# Designing a minibinder against an HPt domain

The target, an HPt domain-containing protein from Bacillota, presents a largely helical site where hydrophobic side chains lie among charged and polar ones. A binder has to fit both kinds of chemistry with a single surface. Every structure and every effect on binding described here is computed, not measured.

Target sequence: MSLKECYVKLGGDYEEVLARLFSEDMVRRFLKKFLSDGTYRLLLEKLSSEDYPEAFRAAHTLKGVCENLGLSDLCKSSSMLTEALRAGERPENLDVLIAQVCTNYEQAVSAIQMLTGC

Starting binder, 92 residues: SSSSSSSSSHPLSSEALPRELKALLAKYAKLKEALKKRKDSEDEEENERIERLLKRFKKLLKELMADEEGVDVVYELFKEEPAERIKALASQ

The predicted pose of the binder on its target:
């Protein structure tokens, strides 16, 4: 699977990401590092413990990673969750927001695993 | 401060490269903000300066990414930098 095909599955623009990250090698290596990035697990842990200020920080970090890597579908759902958590309190639509992030995260991991063979 | 004691023709050490990369990111961000204020995207002299800084930035990245420890360092640095700052550097 090519990087271009991978970015179709991620909902992102490969040409924009390549320009941002300067080389195809850097893009490939960063996507591989995303598979071992603990931010998503941390987000879920803070949500399950109802630590919404820390969940906000984790969601904000996840959004930033997704922006840098061009994981655009996950970036959108992470951004929505980040805004909902900004006050540091449980949002009314939390379950829907979590489900969207989890779905997009699983899709991103699946695409990157097919690219990298992990 | 500005006291550098690098006496080797070799690339910067693995500990010095992340600090230089972070300093270049900050320098790029200041330059790009100044250009946005002026709406001066056609300024050839400033664009040439930014291009040279970008070349140096890419060279440092290549040196750091020569091994997996360096890749981890660069990834964590970019993870903590705002995406808008990195995007501004890339939109040359």
């Amino acid at each position: 699977m090519s990087l271009k095909e991978c970015y179709v599955k991620l909902g992102g623009d490969y040409e924009e990401v390549l320009a941002r990250l300067f080389s195809e090698d850097m893009v490939r290596r960063f996507l591989k590092k995303f598979l071992s990035d603990g931010t998503y697990r941390l987000l879920l842990e803070k949500l399950s413990s109802e630590d919404y200020p820390e969940a906000f920080r984790a969601a904000h970090t996840l959004k930033g990673v997704c922006e840098n890597l061009g994981l655009s579908d996950l970036c959108k759902s992470s951004s929505m969750l980040t805004e909902a958590l900004r006050a540091g309190e449980r949002p009314e639509n939390l379950d829907v927001l979590i489900a969207q992030v989890c779905t997009n995260y699983e899709q991103a991991v699946s695409a990157i695993q097919m690219l990298t063979g992990c | 401060s500005s006291s550098s004691s690098s006496s080797s023709s070799h690339p910067l050490s693995s500990e010095a490269l992340p600090r230089e990369l972070k300093a270049l990111l900050a320098k790029y961000a200041k330059l790009k903000e100044a250009l946005k204020k002026r709406k001066d995207s056609e300024d050839e002299e400033e664009n040439e300066r930014i291009e040279r800084l970008l070349k140096r930035f890419k060279k440092l990245l290549k040196e750091l990414m020569a091994d997996e420890e360096g890749v981890d360092v660069v990834y964590e640095l970019f993870k903590e930098e705002p995406a808008e700052r990195i995007k501004a550097l890339a939109s040359q």

At the start, binder helix 2 lies against target F22, M26 and R29, helix 3 crosses target F30, K33 and D37, and helix 4 reaches target R20, E67 and N68. Each mutant is made from the best design so far, called the parent, and compared with it. Mutations are always in the binder.

## 1. I86→L

Binder I86, in helix 4, rests against target R20. When I86→L is introduced, the predicted complex is about as tight as before. The leucine touches target N68 instead, and binder M65 picks up target F30. One aliphatic side chain seems to serve as well as the other, and the parent stays.

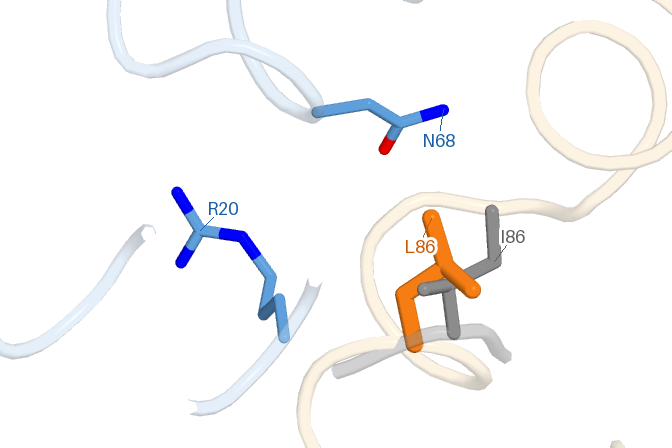
I86→L beside target R20 and N68, with the old side chain in gray, the new one in orange and target residues in blue. The close-ups each come from a single predicted structure, whose polar contacts are dashed; the discussion ignores those that don't recur across predictions.

## 2. E68→Y + A83→L

Binder E68, in helix 3, forms a salt bridge with target K33, while A83, in helix 4, touches target E67 and N68. Our model suggests that the pair hinders recognition of the target, and it is dropped. The mutant cannot be placed reliably. A lost charge pair or crowding by leucine could be responsible.

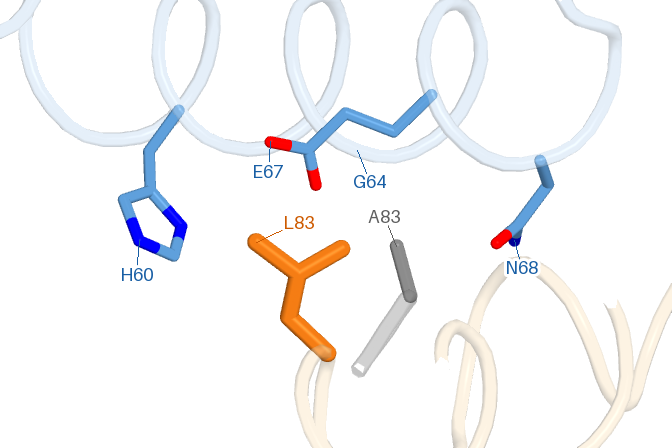
A83→L, laid onto the parent's pose, near target H60, G64, E67 and N68.

## 3. D72→W + Y75→R

In binder helix 3, D72 pairs with target K33, and Y75 lies against target F30 and K33 while hydrogen bonding to target D37. If these mutations are introduced, binding is predicted to weaken sharply, so the parent stands. No dependable arrangement of the complex emerges. Removing an acid and adding a base near target K33 may cause repulsion, though tryptophan's bulk could also matter.

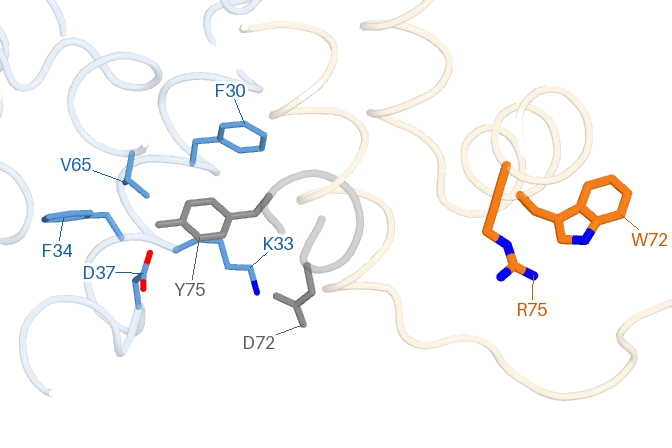
D72→W + Y75→R, laid onto the parent's pose, near target F30, K33 and D37.

## 4. V74→P + Y75→L

Both helix 3 residues touch target F30, and Y75 also reaches target K33 and D37. Against the parent, this mutant loses heavily on predicted affinity and is discarded. Its position on the target is uncertain. Proline lacks the amide hydrogen needed within a helix and may distort this one, but its effect cannot be separated from the loss of the tyrosine.

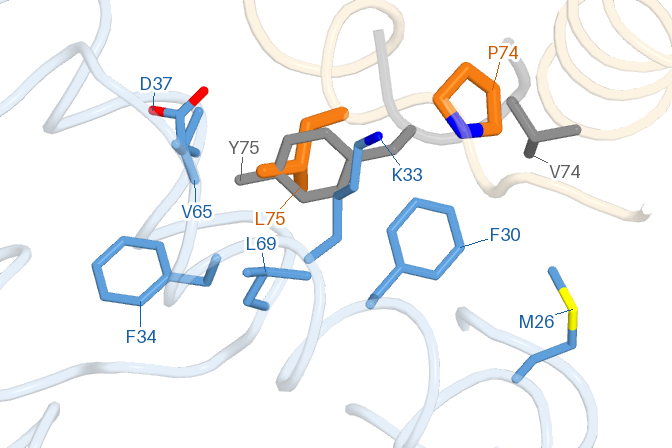
V74→P + Y75→L with target M26, F30, K33 and D37.

## 5. A29→F + A83→P

Binder A29, in helix 1, has no lasting contact with the target, and A83 touches target E67 and N68. When both mutations are introduced, the modelled complex is tighter, and this mutant becomes the parent.

Binder F29 now lies against target R20, and P83 adds the same arginine to the alanine's contacts. Binder K58 gains a hydrogen bond to the backbone of target F22, and the backbone of binder A66 gains one to target R29, although binder F57 leaves target F22. An aromatic ring suits arginine's flat end, and proline is often comfortable at the start of a helix, so either mutation could be helping.

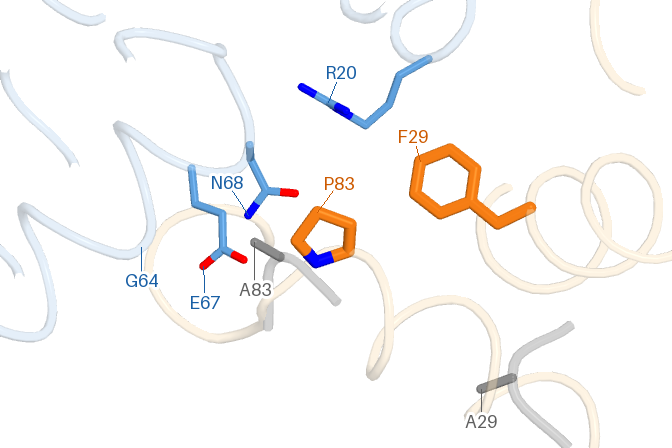
A29→F + A83→P with target R20, G64, E67 and N68.

## 6. E68→S + D72→E

Both of these helix 3 acids form salt bridges with target K33. Our model suggests that the mutations impair recognition, and neither is kept. Binder E72 preserves its bridge, but S68 only grazes target R29, and binder V71 loses touch with target K33. The missing charge at position 68 is a plausible cause, though it is not tested alone.

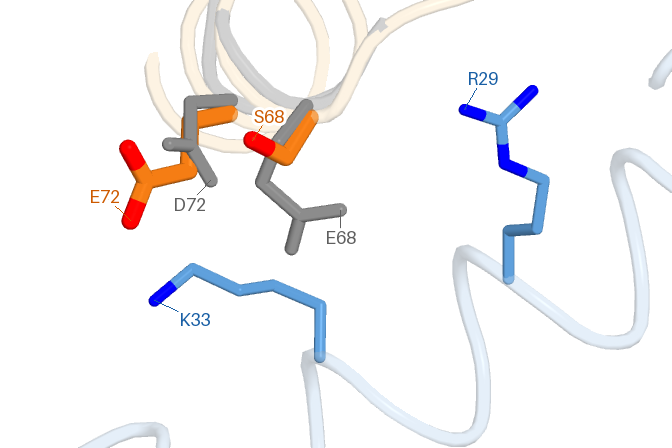
E68→S + D72→E beside target R29 and K33.

## 7. S5→R + K62→M

Neither binder S5, in the N-terminal loop, nor K62, in helix 2, engages the target consistently. If both mutations are introduced, binding is expected to improve, and both are carried forward. R5 still finds no steady partner, whereas M62 settles against target F22 and M26. Covering this hydrophobic patch with a flexible, nonpolar chain is an appealing explanation, but a contribution from R5 cannot be excluded.

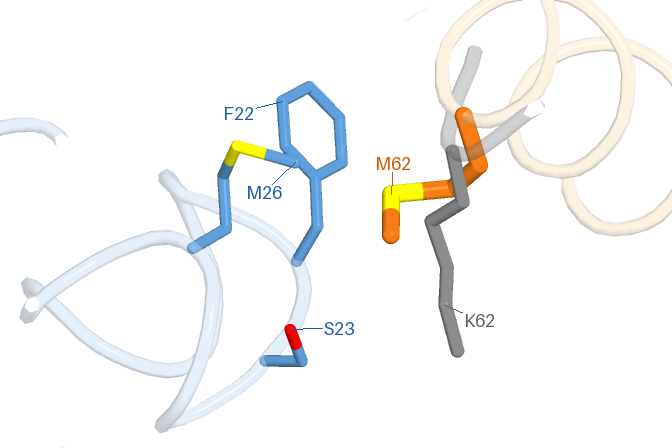
K62→M with target F22, S23 and M26.

## 8. V71→E

Binder V71, in helix 3, sits against target F30 and K33. Against the parent, V71→E loses by a wide margin on predicted affinity, so valine stays.

The glutamate forms salt bridges with target R29 and K33 but no longer touches target F30. Farther away, binder L25 and K58 lose contacts with target F22, and binder F29 leaves target R20. The new charge pairs probably cannot repay the lost packing and the cost of stripping water from a carboxylate near an aromatic patch.

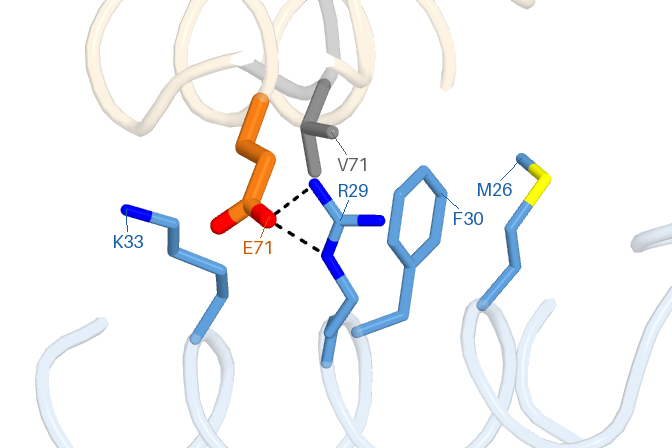
V71→E among target M26, R29, F30 and K33.

## 9. E68→Q + Y75→E

Binder E68 now bridges target R29 and K33, while Y75 contacts target F30, K33, F34, D37 and V65. When the pair is introduced, the predicted complex is much weaker, and the parent is retained. No trustworthy binding geometry results. In the parent's arrangement, E75 would face hydrophobic residues and the like charge of target D37, while Q68 could form no salt bridge. Both may contribute.

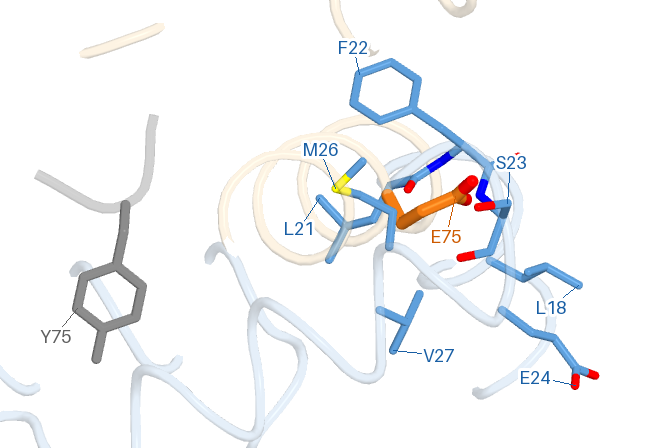
Y75→E, laid onto the parent's pose, with target residues including L21, F22 and M26.

## 10. K32→R

Binder K32, in helix 1, touches target A19 and hydrogen bonds to its backbone. Our model suggests that K32→R enhances recognition, making this the new parent. Arginine keeps those interactions and also reaches target R20, while binder Y28 gains a hydrogen bond to the backbone of target A19. Since the charge is unchanged, the benefit probably comes from the longer reach and broader surface of the guanidinium group.

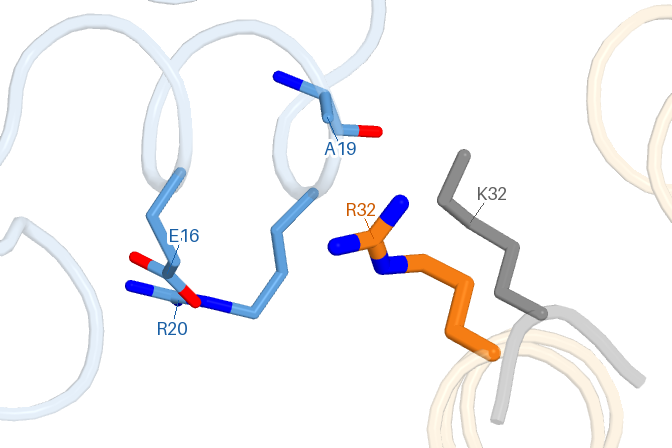
K32→R near target E16, A19 and R20.

## 11. L60→R + P82→S

Binder L60, in helix 2, has no regular target partner, and P82, in the loop before helix 4, only brushes target E67 and N68. If these mutations are introduced, binding is predicted to improve, and both pass into the parent. R60 stays out of the interface, and S82 makes the same glancing contact as proline. The contacts do not explain the gain.

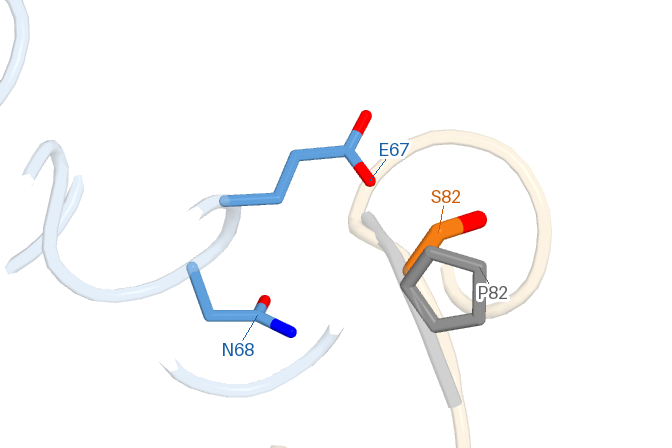
P82→S beside target E67 and N68.

## 12. V71→E + F78→L

Binder V71 touches target F30 and K33. F78, farther along helix 3, nestles among target L21, F30, N68 and L69. Against the parent, this mutant loses on predicted affinity and is set aside.

E71 again trades target F30 for salt bridges, and target R29 loses its links to binder M65, A66 and E68. L78 keeps a backbone hydrogen bond to target N68 but falls short of target L21 and L69. Both mutations thin the hydrophobic packing, which may account for the loss.

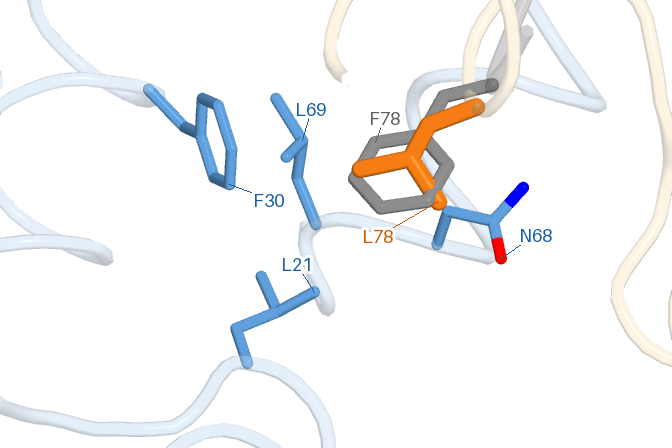
F78→L with target L21, F30, N68 and L69.

## 13. Y28→H + V71→E

Binder Y28, in helix 1, leans on target F22, and V71 on target F30 and K33. When these mutations are introduced, the computed complex is weaker, and the parent stays. H28 still touches target F22. E71 bridges target R29 and K33, but binder E68 loses its bridges to both. The new acid appears to take over existing partners while giving up target F30, though the histidine may also play a part.

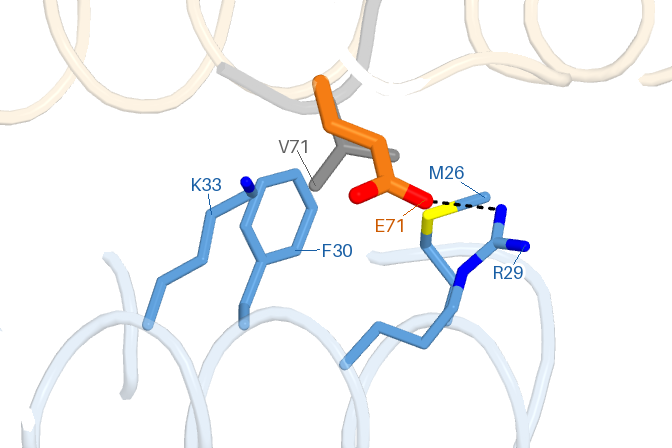
V71→E with target M26, R29, F30 and K33.

## 14. Y75→F + F78→L

Binder Y75 touches target K33, F34 and V65 and hydrogen bonds to target D37, while F78 contacts target L21, F30, N68 and L69. Our model suggests that the pair hinders recognition, so it is not kept. F75 retains the packing and adds target F30, but has no hydroxyl for the hydrogen bond. L78 again misses target L21 and L69. On this mutant's evidence, either loss could be the cause.

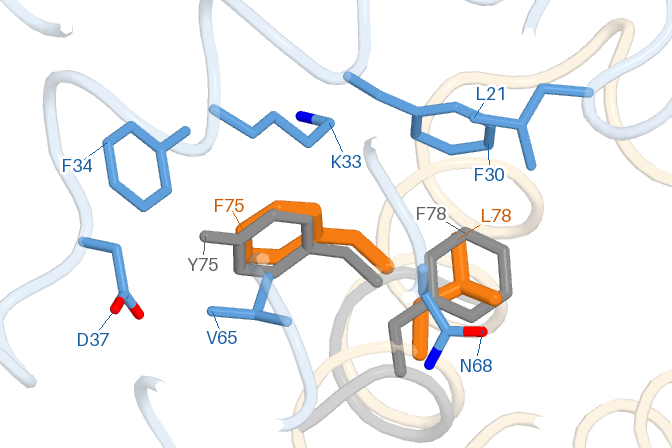
Y75→F + F78→L with target L21, F30, F34, D37 and N68.

## 15. D67→E + Y75→F

Binder D67, in the loop before helix 3, skims target R29, and Y75 packs around its hydrogen bond to target D37. If both mutations are introduced, binding is expected to stay about the same, leaving the parent unchanged. Binder E67 remains peripheral, and F75 packs as in mutant 14. The hydroxyl therefore looks dispensable, which points to F78→L as the likelier liability in that mutant.

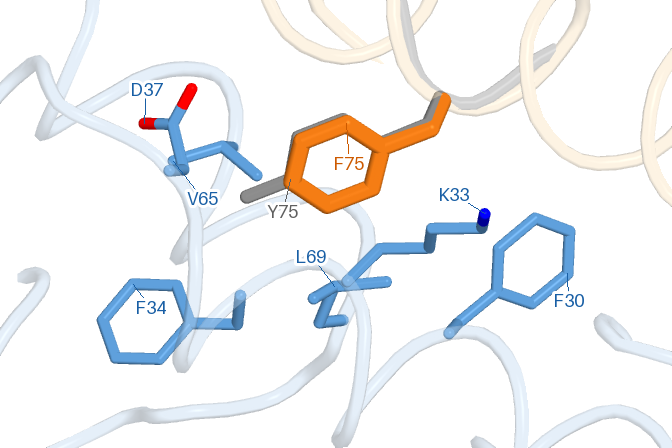
Y75→F among target F30, K33, F34, D37 and V65.

## 16. E51→R + Y75→M

Binder E51, in helix 2, makes no persistent target contact, while Y75 lies against target K33, F34, D37 and V65. Against the parent, this mutant roughly ties on predicted affinity and is not adopted. R51 stays outside the interface, and M75 reaches target F30, K33, V65 and L69. A long nonpolar side chain can apparently stand in for the ring.

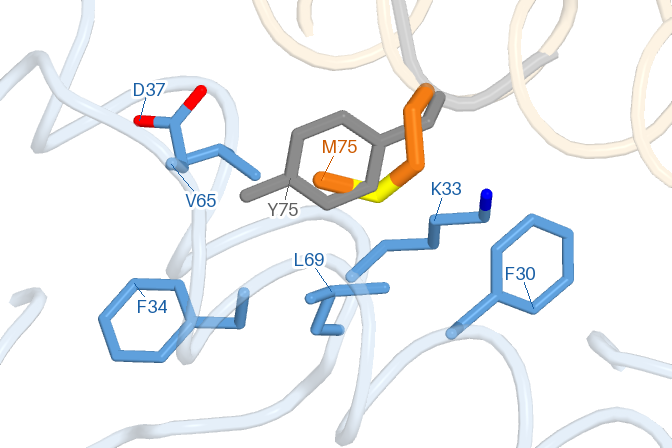
Y75→M among target F30, K33, V65 and L69.

## 17. K79→S + I86→N

Binder K79, in helix 3, forms a salt bridge with target D37 and runs along target T61 and V65. I86 now only grazes target N68. When the pair is introduced, the modelled complex is weaker, and the parent holds.

S79 has no salt bridge and scarcely reaches target T61 and V65, and N86 finds no stable partner. Binder E81 and P83 also let go of target N68. Losing lysine's charge and length may loosen this end of the interface, although the polar N86 could share the blame.

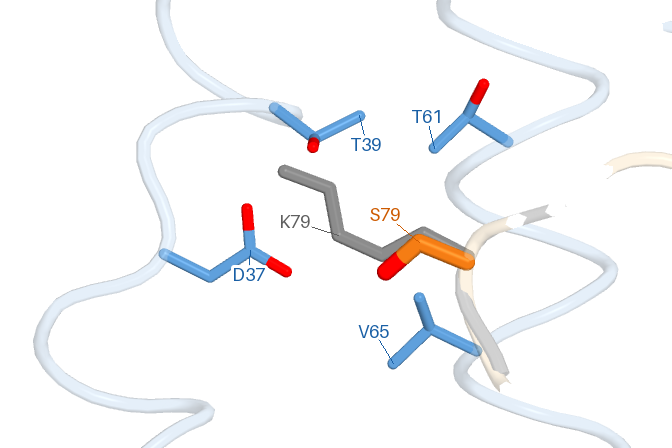
K79→S near target D37, T39, T61 and V65.

## 18. E15→Q

Binder E15 lies in a loop with no sustained target contact. Our model suggests that E15→Q has little effect on recognition, and the parent is kept. Glutamine does not engage the target either, so the charge here is probably too remote to matter.

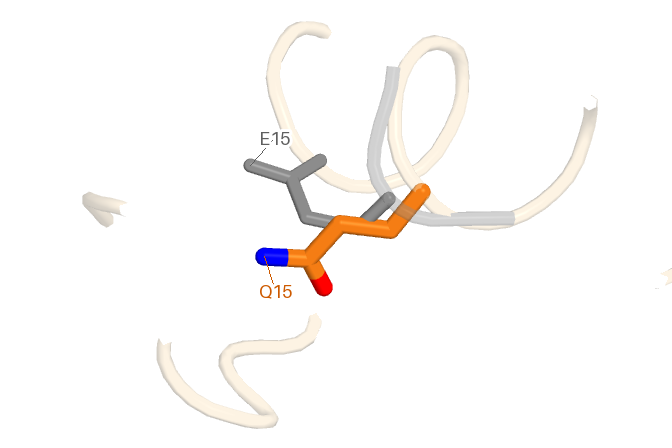
E15→Q, with no target residue close enough to be drawn.

## The final design

The best design is mutant 11, which carries S5→R + A29→F + K32→R + L60→R + K62→M + P82→S + A83→P. It is predicted to bind far better than the starting binder, and its interface is modelled with confidence.

Final sequence: SSSSRSSSSHPLSSEALPRELKALLAKYFKLREALKKRKDSEDEEENERIERLLKRFKKRLMELMADEEGVDVVYELFKEESPERIKALASQ

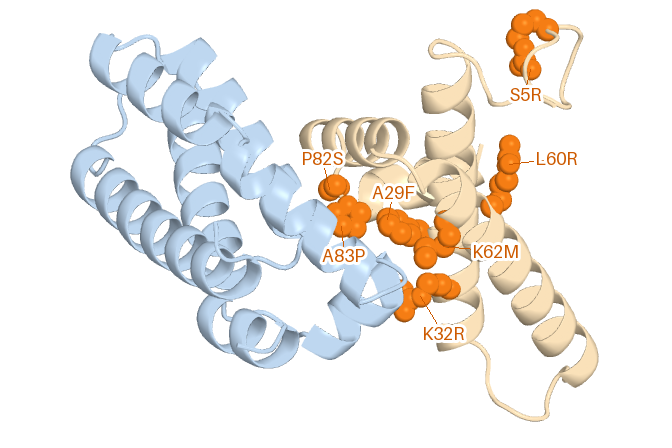
The final complex, with the target in pale blue, the binder in pale orange and side chains that differ from the start as orange spheres.

## What this target wants from a binder

The predictions favor a hydrophobic center on binder helix 3, where V71, V74 and F78 cover target F30. Phenylalanine appears preferable to leucine at 78, since it also reaches target L21 and L69. Position 75 suits a large, mostly nonpolar side chain, with tyrosine, phenylalanine and methionine faring similarly.

Around this center, the favored designs keep complementary charges: binder E68 and D72 toward target K33, E68 also toward target R29, and K79 toward target D37. They surround target F22 with binder L25, Y28, L61, M62 and M65, meet target A19 and R20 with binder R32 and F29, and set binder P83 against target E67 and N68. Among the retained mutations, only K32→R shows its predicted benefit in isolation.

The predictions argue most directly against glutamate at 71, despite the salt bridges it forms. Evidence from paired mutations also discourages a charge at 75, proline at 74, and removal of the charges at 68 or 79.